Interviewer: The target is D-aminoacyl-tRNA deacylase from Mesangiospermae.

Target sequence: MRAVVQRVLSASVEVEGRVVSAIGPGLLVLVGVHEADTDSDADYICRKVLNMRLFPNENTGKAWDQSVMQRNFEVLLVSQFTLYGILKGNKPDFHVAMPPAKAKPFYASLVEKFQRSYSADSVKDGVFGAMMKVSLVNDGPVTMQVDSPSLQGAAQSSNGDDGLLRDGEARVPKETC

Starting binder: SEPLTYPDEDGPMTSVEIQAKIRELKALRAQGKGSPALEAKLERLIDLFNEGYLMELKEMNNQ

Folding the sequences together gives this model.
């Protein structure tokens, strides 16, 4: 699972000439769902996006000190399968993106996970699969890219020595802020 | 709406089925069984996947 996270003064989604969702200060989050994604990937992205410290401290002004939740700001989630685009020369290839029939219920579950982990009032979404006009005022600018850990159980072993098993098992990054 | 097809392909396919076929061809290439014909078919299936993806999304929203 892949997210592009933008710190915003405001953002909105318009579908067929109507604003369907809007936020003030907070995060616009573009989410791409991979064909191999599971609930574990959704858990990782949800935790990282909600806890990343992209805001200055409200009281001290210390940079990179507070999360969207600590500032009581909003999150706008937008599905974006093209984040898994691979260029073959100048031609995009999206074949690793989770197909629409599977991605729709998966993405709905991701939105619910954000809402449960933060709040239903502070987490908004667009319309899955709709043609969306996304408007934003980026604050900074500040943009982050986050990838969920790759599935490493079937990956080829590495001979790299980190003082652990020699079988090349993937290590999950420490994910707390 | 119906799945996209090309006249020289394996018939009508959903984006799920196209993706499975792409995986099969990539596996054959990884086994050293690549060919110009395999690469041409892979390119056509990727184009079909890209087009089919958008059509399936539109169908979900337009009923």
């Amino acid at each position: 699972m892949r997210a592009v996270v933008q710190r915003v003064l405001s953002a909105s989604v318009e579908v067929e000439g109507r604003v369907v969702s809007a936020i003030g200060p907070g995060l616009l989050v573009l989410v791409g769902v991979h064909e191999a994604d599971t609930d574990s990937d959704a858990d990782y992205i949800c935790r990282k996006v909600l806890n990343m410290r992209l805001f200055p401290n409200e009281n001290t002004g210390k940079a990179w000190d507070q999360s969207v939740m600590q500032r009581n700001f909003e999150v706008l989630l937008v599905s974006q399968f093209t984040l898994y685009g691979i260029l073959k020369g100048n031609k995009p290839d999206f074949h690793v993106a989770m197909p629409p029939a599977k991605a729709k219920p998966f993405y709905a579950s991701l939105v619910e996970k954000f809402q449960r982990s933060y709040s239903a009032d502070s987490v908004k979404d667009g319309v899955f699969g709709a043609m969306m006009k996304v408007s934003l005022v980026n604050d900074g600018p500040v943009t982050m890219q986050v990838d969920s850990p790759s599935l490493q159980g079937a990956a080829q072993s590495s001979n790299g020595d980190d003082g652990l098993l020699r079988d090349g098992e993937a290590r999950v990054p420490k994910e707390t802020c | 709406s119906e799945p996209l097809t090309y006249p020289d392909e394996d018939g009508p396919m959903t984006s799920v089925e196209i993706q499975a076929k792409i995986r099969e061809l990539k596996a054959l290439r990884a086994q050293g069984k690549g060919s110009p014909a395999l690469e041409a078919k892979l390119e056509r299936l990727i184009d079909l996947f890209n087009e089919g993806y958008l059509m399936e999304l539109k169908e979900m929203n337009n009923q």

Designer: All structures and outcomes here come from comparing computed predictions, and none is measured.

Interviewer: The first trial makes the replacements Ile46→Lys and Phe49→Tyr in the binder. Is predicted binding impaired?

Designer: Not at all; it's enhanced, and this becomes the working design. Ile46 rests against the target's Asp93. Lysine keeps that contact, reaches target His95 and forms a salt bridge with target Asp161. Tyr49 still lies against the target's Phe94 and His95, as phenylalanine does, but adds contact with Pro99 and a hydrogen bond to the Ala97 backbone. A positive charge among acids and a hydroxyl beside exposed backbone both make chemical sense, though this trial can't divide the credit.

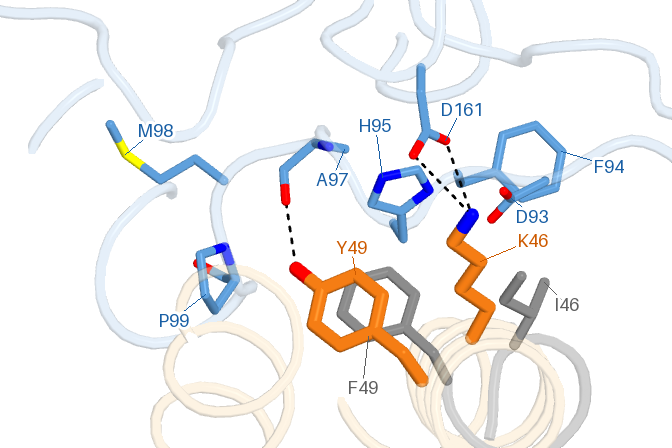
Ile46→Lys and Phe49→Tyr near target Asp93, His95, Ala97 and Asp161, with old side chains gray, new ones orange and target residues blue. Dashes in these pictures mark polar contacts in a single prediction; the description keeps to bonds found in a majority of the models.

Interviewer: Do Asn50→His and Leu54→Val give better predicted affinity than the working design has?

Designer: No, about equal, so neither is kept. Histidine still touches the target's Phe94 but gives up asparagine's hydrogen bonds to Asp93 and the Phe94 backbone. The shorter valine loses leucine's hold on target Phe81. Binder Met60 gains contact with target Phe128, but the contacts don't really explain why the losses cost so little.

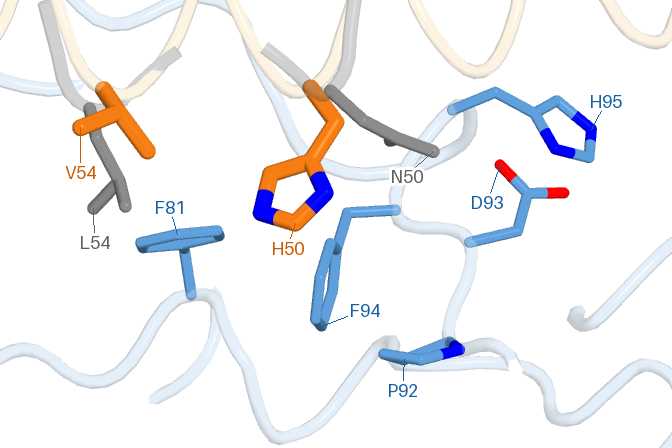
Asn50→His and Leu54→Val with target Phe81, Asp93 and Phe94.

Interviewer: Suppose I introduce Ala30→Arg, Lys46→Ile and Tyr49→Phe. What happens to modelled binding?

Designer: It decreases sharply. Positions 46 and 49 return to their starting residues, losing the salt bridge to target Asp161 and the hydrogen bond to target Ala97. Arg30 only grazes the target's Asn159, where alanine has no stable contact. The reversions are the likely cause, although the arginine may contribute.

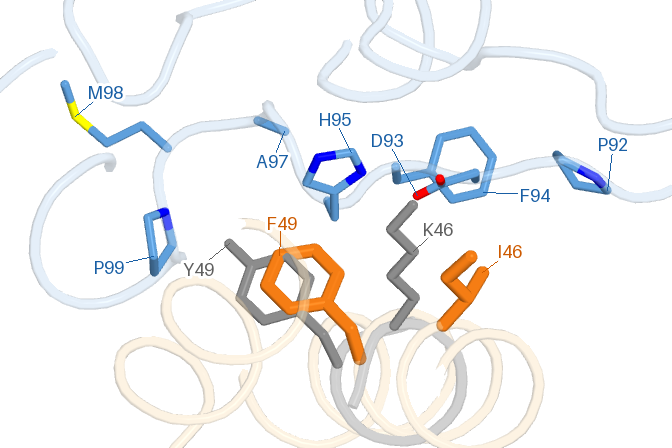
Lys46→Ile and Tyr49→Phe beside target Asp93, Phe94, His95 and Ala97.

Interviewer: Is predicted binding impaired by Tyr49→Ile alone?

Designer: Yes, severely, and the binder can no longer be placed reliably on the target. Tyrosine spans the target's Phe94, His95 and Pro99 while bonding to the Ala97 backbone. I infer that a short, branched side chain can't stand in for that ring and hydroxyl, however hydrophobic it is.

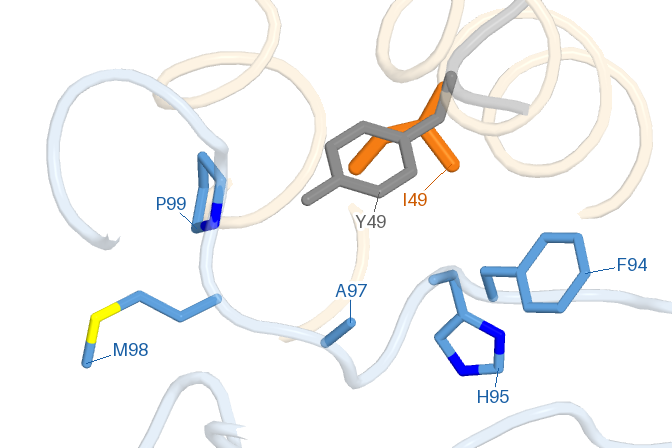
Tyr49→Ile with target Phe94, His95, Ala97 and Pro99.

Interviewer: Does Gln19→Leu, in the binder's first helix, improve the computed affinity?

Designer: No, it's poorer. Leucine keeps glutamine's contacts with the target's Glu35 and Pro99, but has no amide to hydrogen-bond with the backbone at His95 and Ala97. Binder Arg23 also loses its packing against target Glu35. Filling the space at position 19 seems insufficient without the polar bonds.

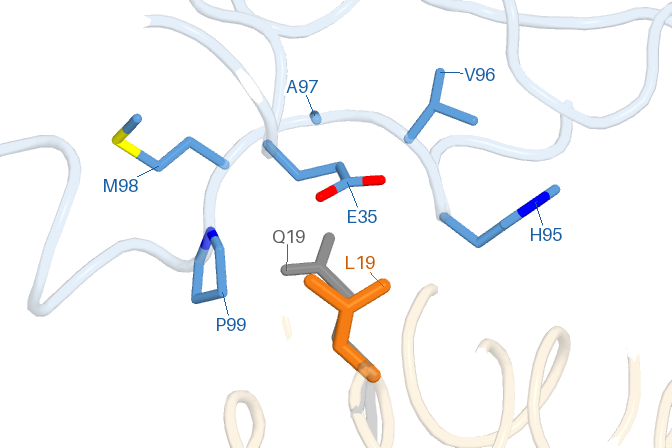
Gln19→Leu among target Glu35, His95, Ala97 and Pro99.

Interviewer: If I put Glu56→Arg into the second helix, what is binding expected to do?

Designer: It decreases, so glutamate stays. Either side chain lies against the target's Pro100, so the contacts offer no explanation. One possibility is that a positive charge is unwelcome near the target helix carrying Lys102 and Lys104.

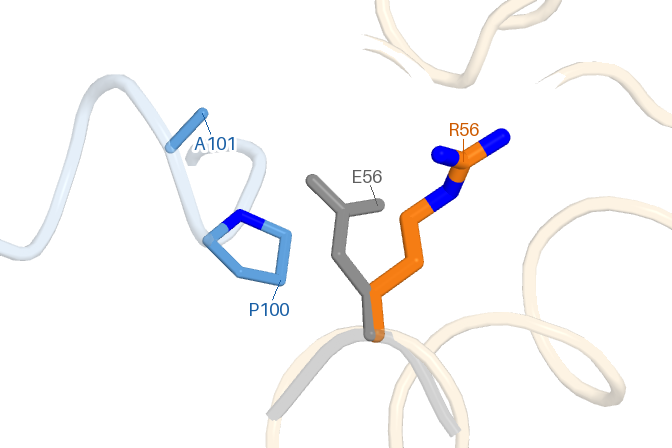
Glu56→Arg next to target Pro100 and Ala101.

Interviewer: Does Asn50→Thr impair binding in the prediction?

Designer: No, it enhances it, and Thr50 joins the working design. Threonine preserves asparagine's hydrogen bonds to the target's Asp93 and Phe94 backbone, and still touches Phe94, though it no longer packs against Asp93. Elsewhere, binder Lys26 gains a salt bridge to target Asp161. Perhaps making the same bonds with a more compact side chain lets the neighbouring residues settle better.

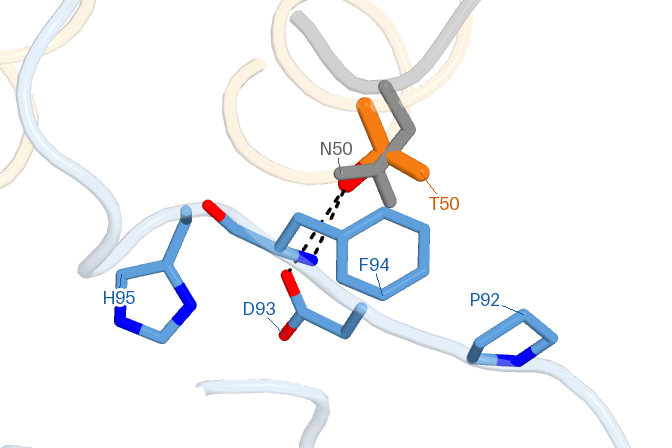
Asn50→Thr beside target Asp93 and Phe94.

Interviewer: Do Glu43→Asp and Asn61→Gln raise predicted affinity above that of the new working design?

Designer: No, it's about equal, and both are left behind. Either acid at binder position 43 pairs with the target's Lys88. Asn61 hydrogen-bonds to the target backbone at Phe128 and Gly129, whereas the longer glutamine keeps the Phe128 bond and leans on Gly129 and Ala130. Binder Lys26 loses its bridge to target Asp161. These differences may be minor, or they may cancel.

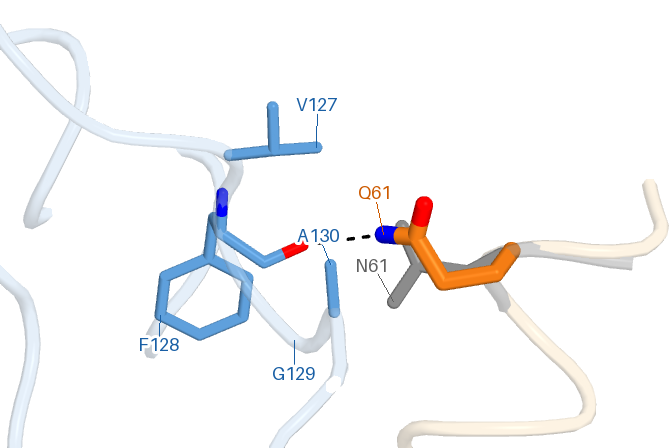
Asn61→Gln with target Phe128, Gly129 and Ala130.

Interviewer: Say I combine Ser15→Val, Lys46→Val and Tyr53→Leu. What happens to computed binding?

Designer: It decreases. Binder position 15 only brushes the target either way. Val46 still meets the target's Asp93 and His95 but can't form a salt bridge with Asp161, and binder Lys26 loses its bonds to that residue too. Leu53 stays against target Phe81 and Pro100, without tyrosine's Ala97 contact or its hydrogen bond to the Met98 backbone. Lost polar interactions at either site could be responsible.

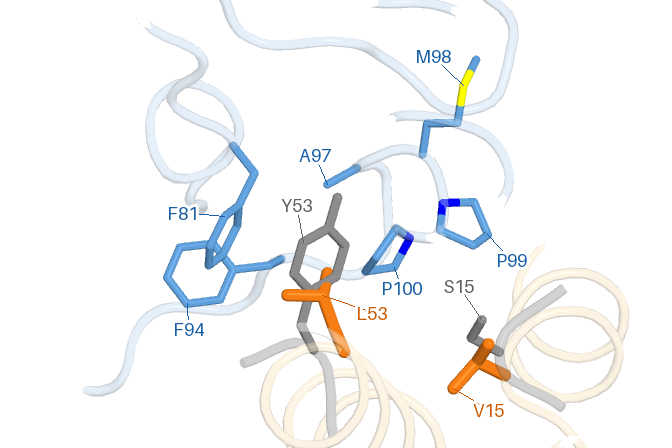
Tyr53→Leu and Ser15→Val near target Phe81, Met98, Pro99 and Pro100.

Interviewer: Is modelled binding impaired by Met60→Ile?

Designer: No, it's preserved, and the working design is unchanged. Isoleucine covers the same target residues as methionine: Pro100, Ala101 and Lys104. Its backbone gains a hydrogen bond to that lysine, while the bridge from binder Lys26 to target Asp161 drops out. This patch appears to accept either hydrophobic shape.

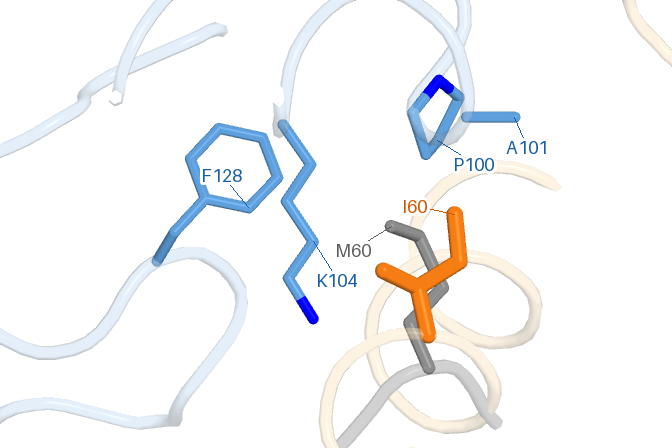
Met60→Ile against target Pro100, Ala101 and Lys104.

Interviewer: Does Ala30→Asn give better predicted affinity?

Designer: No, about equal, so alanine remains. It touches the target's Glu175, whereas asparagine finds no lasting partner, and binder Thr50 picks up packing against target Asp93. Position 30 probably contributes little to the interface.

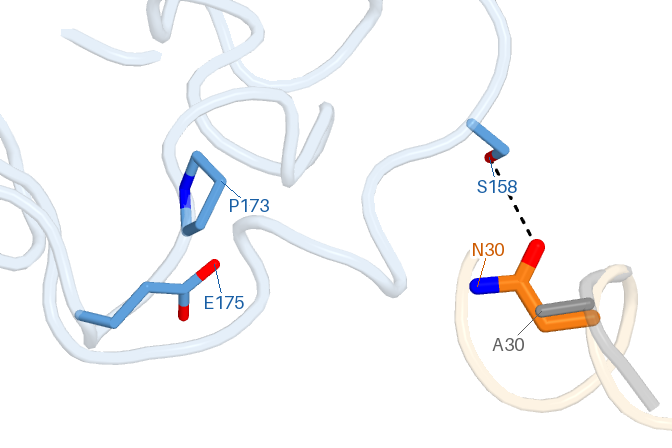
Ala30→Asn with target Ser158, Pro173 and Glu175.

Interviewer: And if I introduce Lys46→Tyr, what does the prediction say about binding?

Designer: It decreases greatly. The ring retains contact with the target's Asp93 and His95 and even reaches Lys88, but the salt bridge to Asp161 is gone. Binder Lys26 also loses its bonds to target Asp161 and its packing against His95. Because this replacement comes alone, it is the clearest suggestion that position 46 needs charge more than bulk.

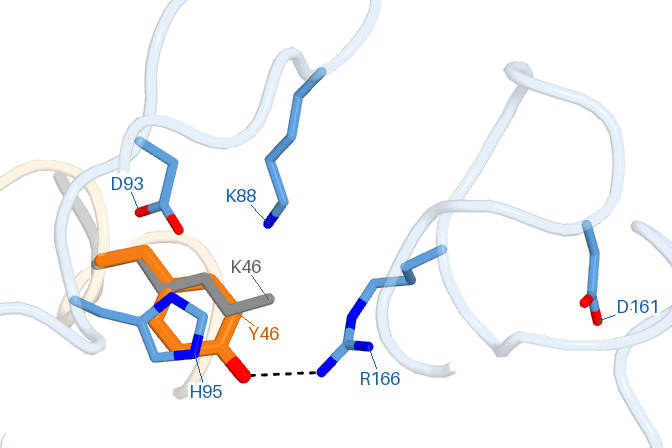
Lys46→Tyr among target Lys88, Asp93, His95 and Asp161.

Interviewer: Do Lys46→Met, Glu56→Val and Met60→Pro together impair predicted binding?

Designer: Yes, badly, and there is no trustworthy arrangement from which to read new contacts. Methionine removes the charge that pairs with target Asp161, valine removes the acid beside target Pro100, and proline tends to disrupt a helix, here where the binder meets the target's Ala101 and Lys104. Any of them could contribute.

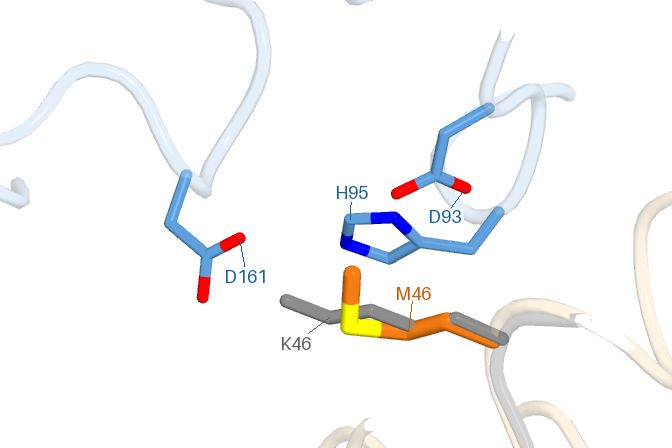
Lys46→Met, laid onto the earlier design's pose, with target Asp93, His95 and Asp161.

Interviewer: Do Glu56→Asp, Met60→Ile and Asn61→Gln give better computed affinity than the working design has?

Designer: Yes, better, and all three are carried forward. Asp56 keeps the negative charge and the contact with target Pro100. Ile60 holds on to the target's Pro100 and Lys104 but leaves Ala101. Gln61 bonds to the target's Phe128 backbone, trading the Gly129 hydrogen bond for packing against Gly129 and Ala130. Ile60 and Gln61 bring no gain in their earlier trials, so the benefit may come from Asp56 or from the combination. The contacts don't settle it.

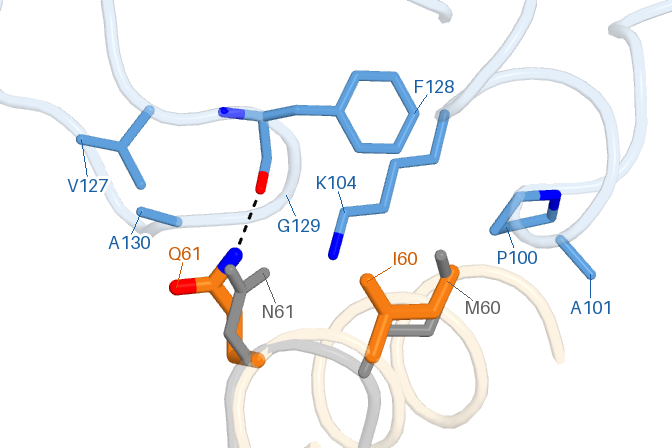
Met60→Ile and Asn61→Gln with target Pro100, Lys104, Phe128, Gly129 and Ala130.

Interviewer: Suppose I add Arg29→Gln, Lys46→Val and Asp47→Glu. What happens to predicted binding?

Designer: It falls steeply. Glu47 maintains aspartate's salt bridge to target Lys91, but the other replacements each remove a salt bridge to target Asp161. Binder position 46 also loses touch with target His95, and binder Lys26 loses hydrogen bonds to His95 and the Asp161 backbone. Stripping positive charge from around that acid is the likeliest explanation, though no replacement is isolated here.

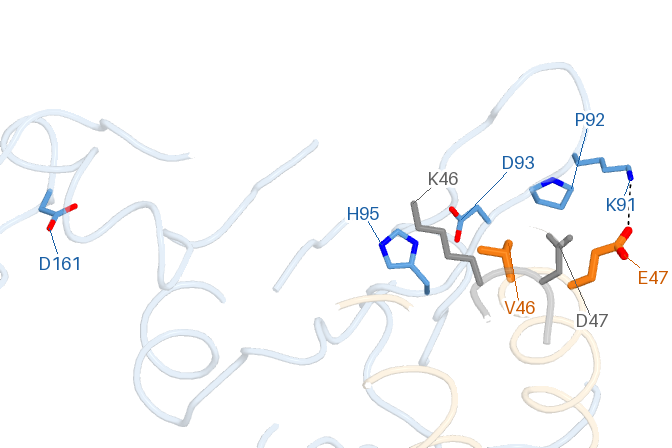
Lys46→Val and Asp47→Glu near target Lys91, Asp93, His95 and Asp161.

Interviewer: Is binding expected to suffer with Tyr49→Thr and Leu57→Tyr?

Designer: Yes, heavily. Thr49 touches only the target's His95, losing Phe94, Pro99 and the bond to Ala97. Binder Gln19 and Thr50 also lose their bonds to the target backbone at Ala97 and Phe94, respectively, although binder Tyr53 gains contacts nearby. Tyr57 meets the same target residues as leucine: Phe81, Pro100, Phe128 and Gly129. Given the isoleucine result at position 49, I suspect the missing ring, but can't clear Tyr57.

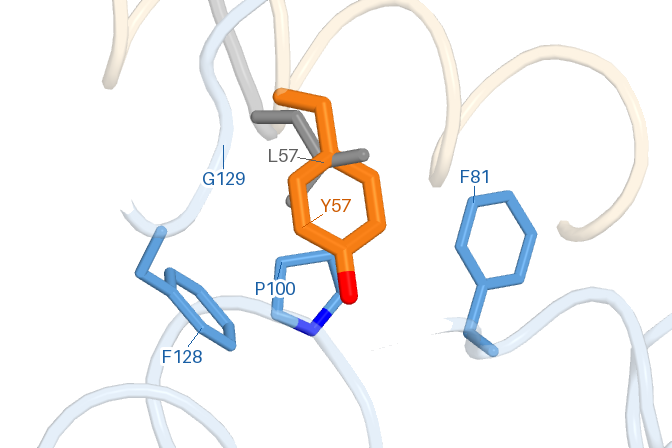
Leu57→Tyr with target Phe81, Pro100, Phe128 and Gly129.

Interviewer: Which design comes out best overall?

Designer: The one carrying Ile46→Lys, Phe49→Tyr, Asn50→Thr, Glu56→Asp, Met60→Ile and Asn61→Gln. It is predicted to bind far better than the starting binder, with a confidently modelled interface.

Final sequence: SEPLTYPDEDGPMTSVEIQAKIRELKALRAQGKGSPALEAKLERLKDLYTEGYLMDLKEIQNQ

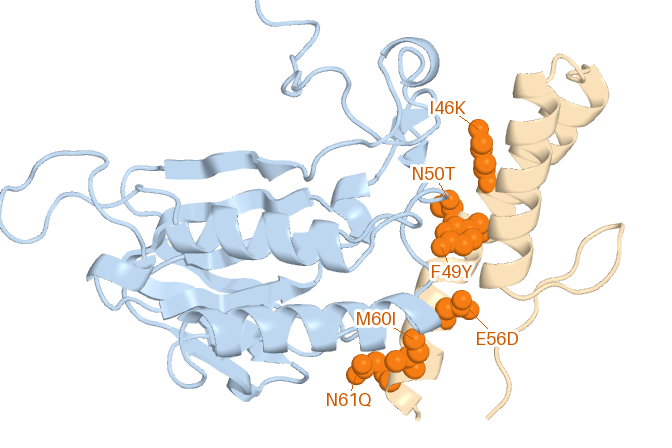
The whole final complex, with the target pale blue, the binder pale orange and side chains that differ from the start as orange spheres.

Interviewer: So what does this target want from a binder?

Designer: The predictions favor positive charge around the target's Asp161, from binder Lys46 supported by Lys26 and Arg29. Along the target's stretch from Phe94 to Pro99, they favor side chains that both pack and hydrogen-bond to backbone: the binder's Gln19, Tyr49, Thr50 and Tyr53. Single replacements support the first three, while Tyr53 is only changed alongside others.

Farther along, binder Leu57 and Ile60 provide hydrophobic cover around target Pro100, and an amide at position 61 meets the target's Phe128 backbone. The favored design has an acid at 56, and acids at 43 and 47 facing the target's Lys88 and Lys91.

The predictions argue against an uncharged residue at binder position 46, a small branched one at 49, leucine at 19 and arginine at 56. Proline in the second helix is also suspect. Above all, they discourage trading the salt bridge at 46 or the backbone hydrogen bonds at 19 for packing alone.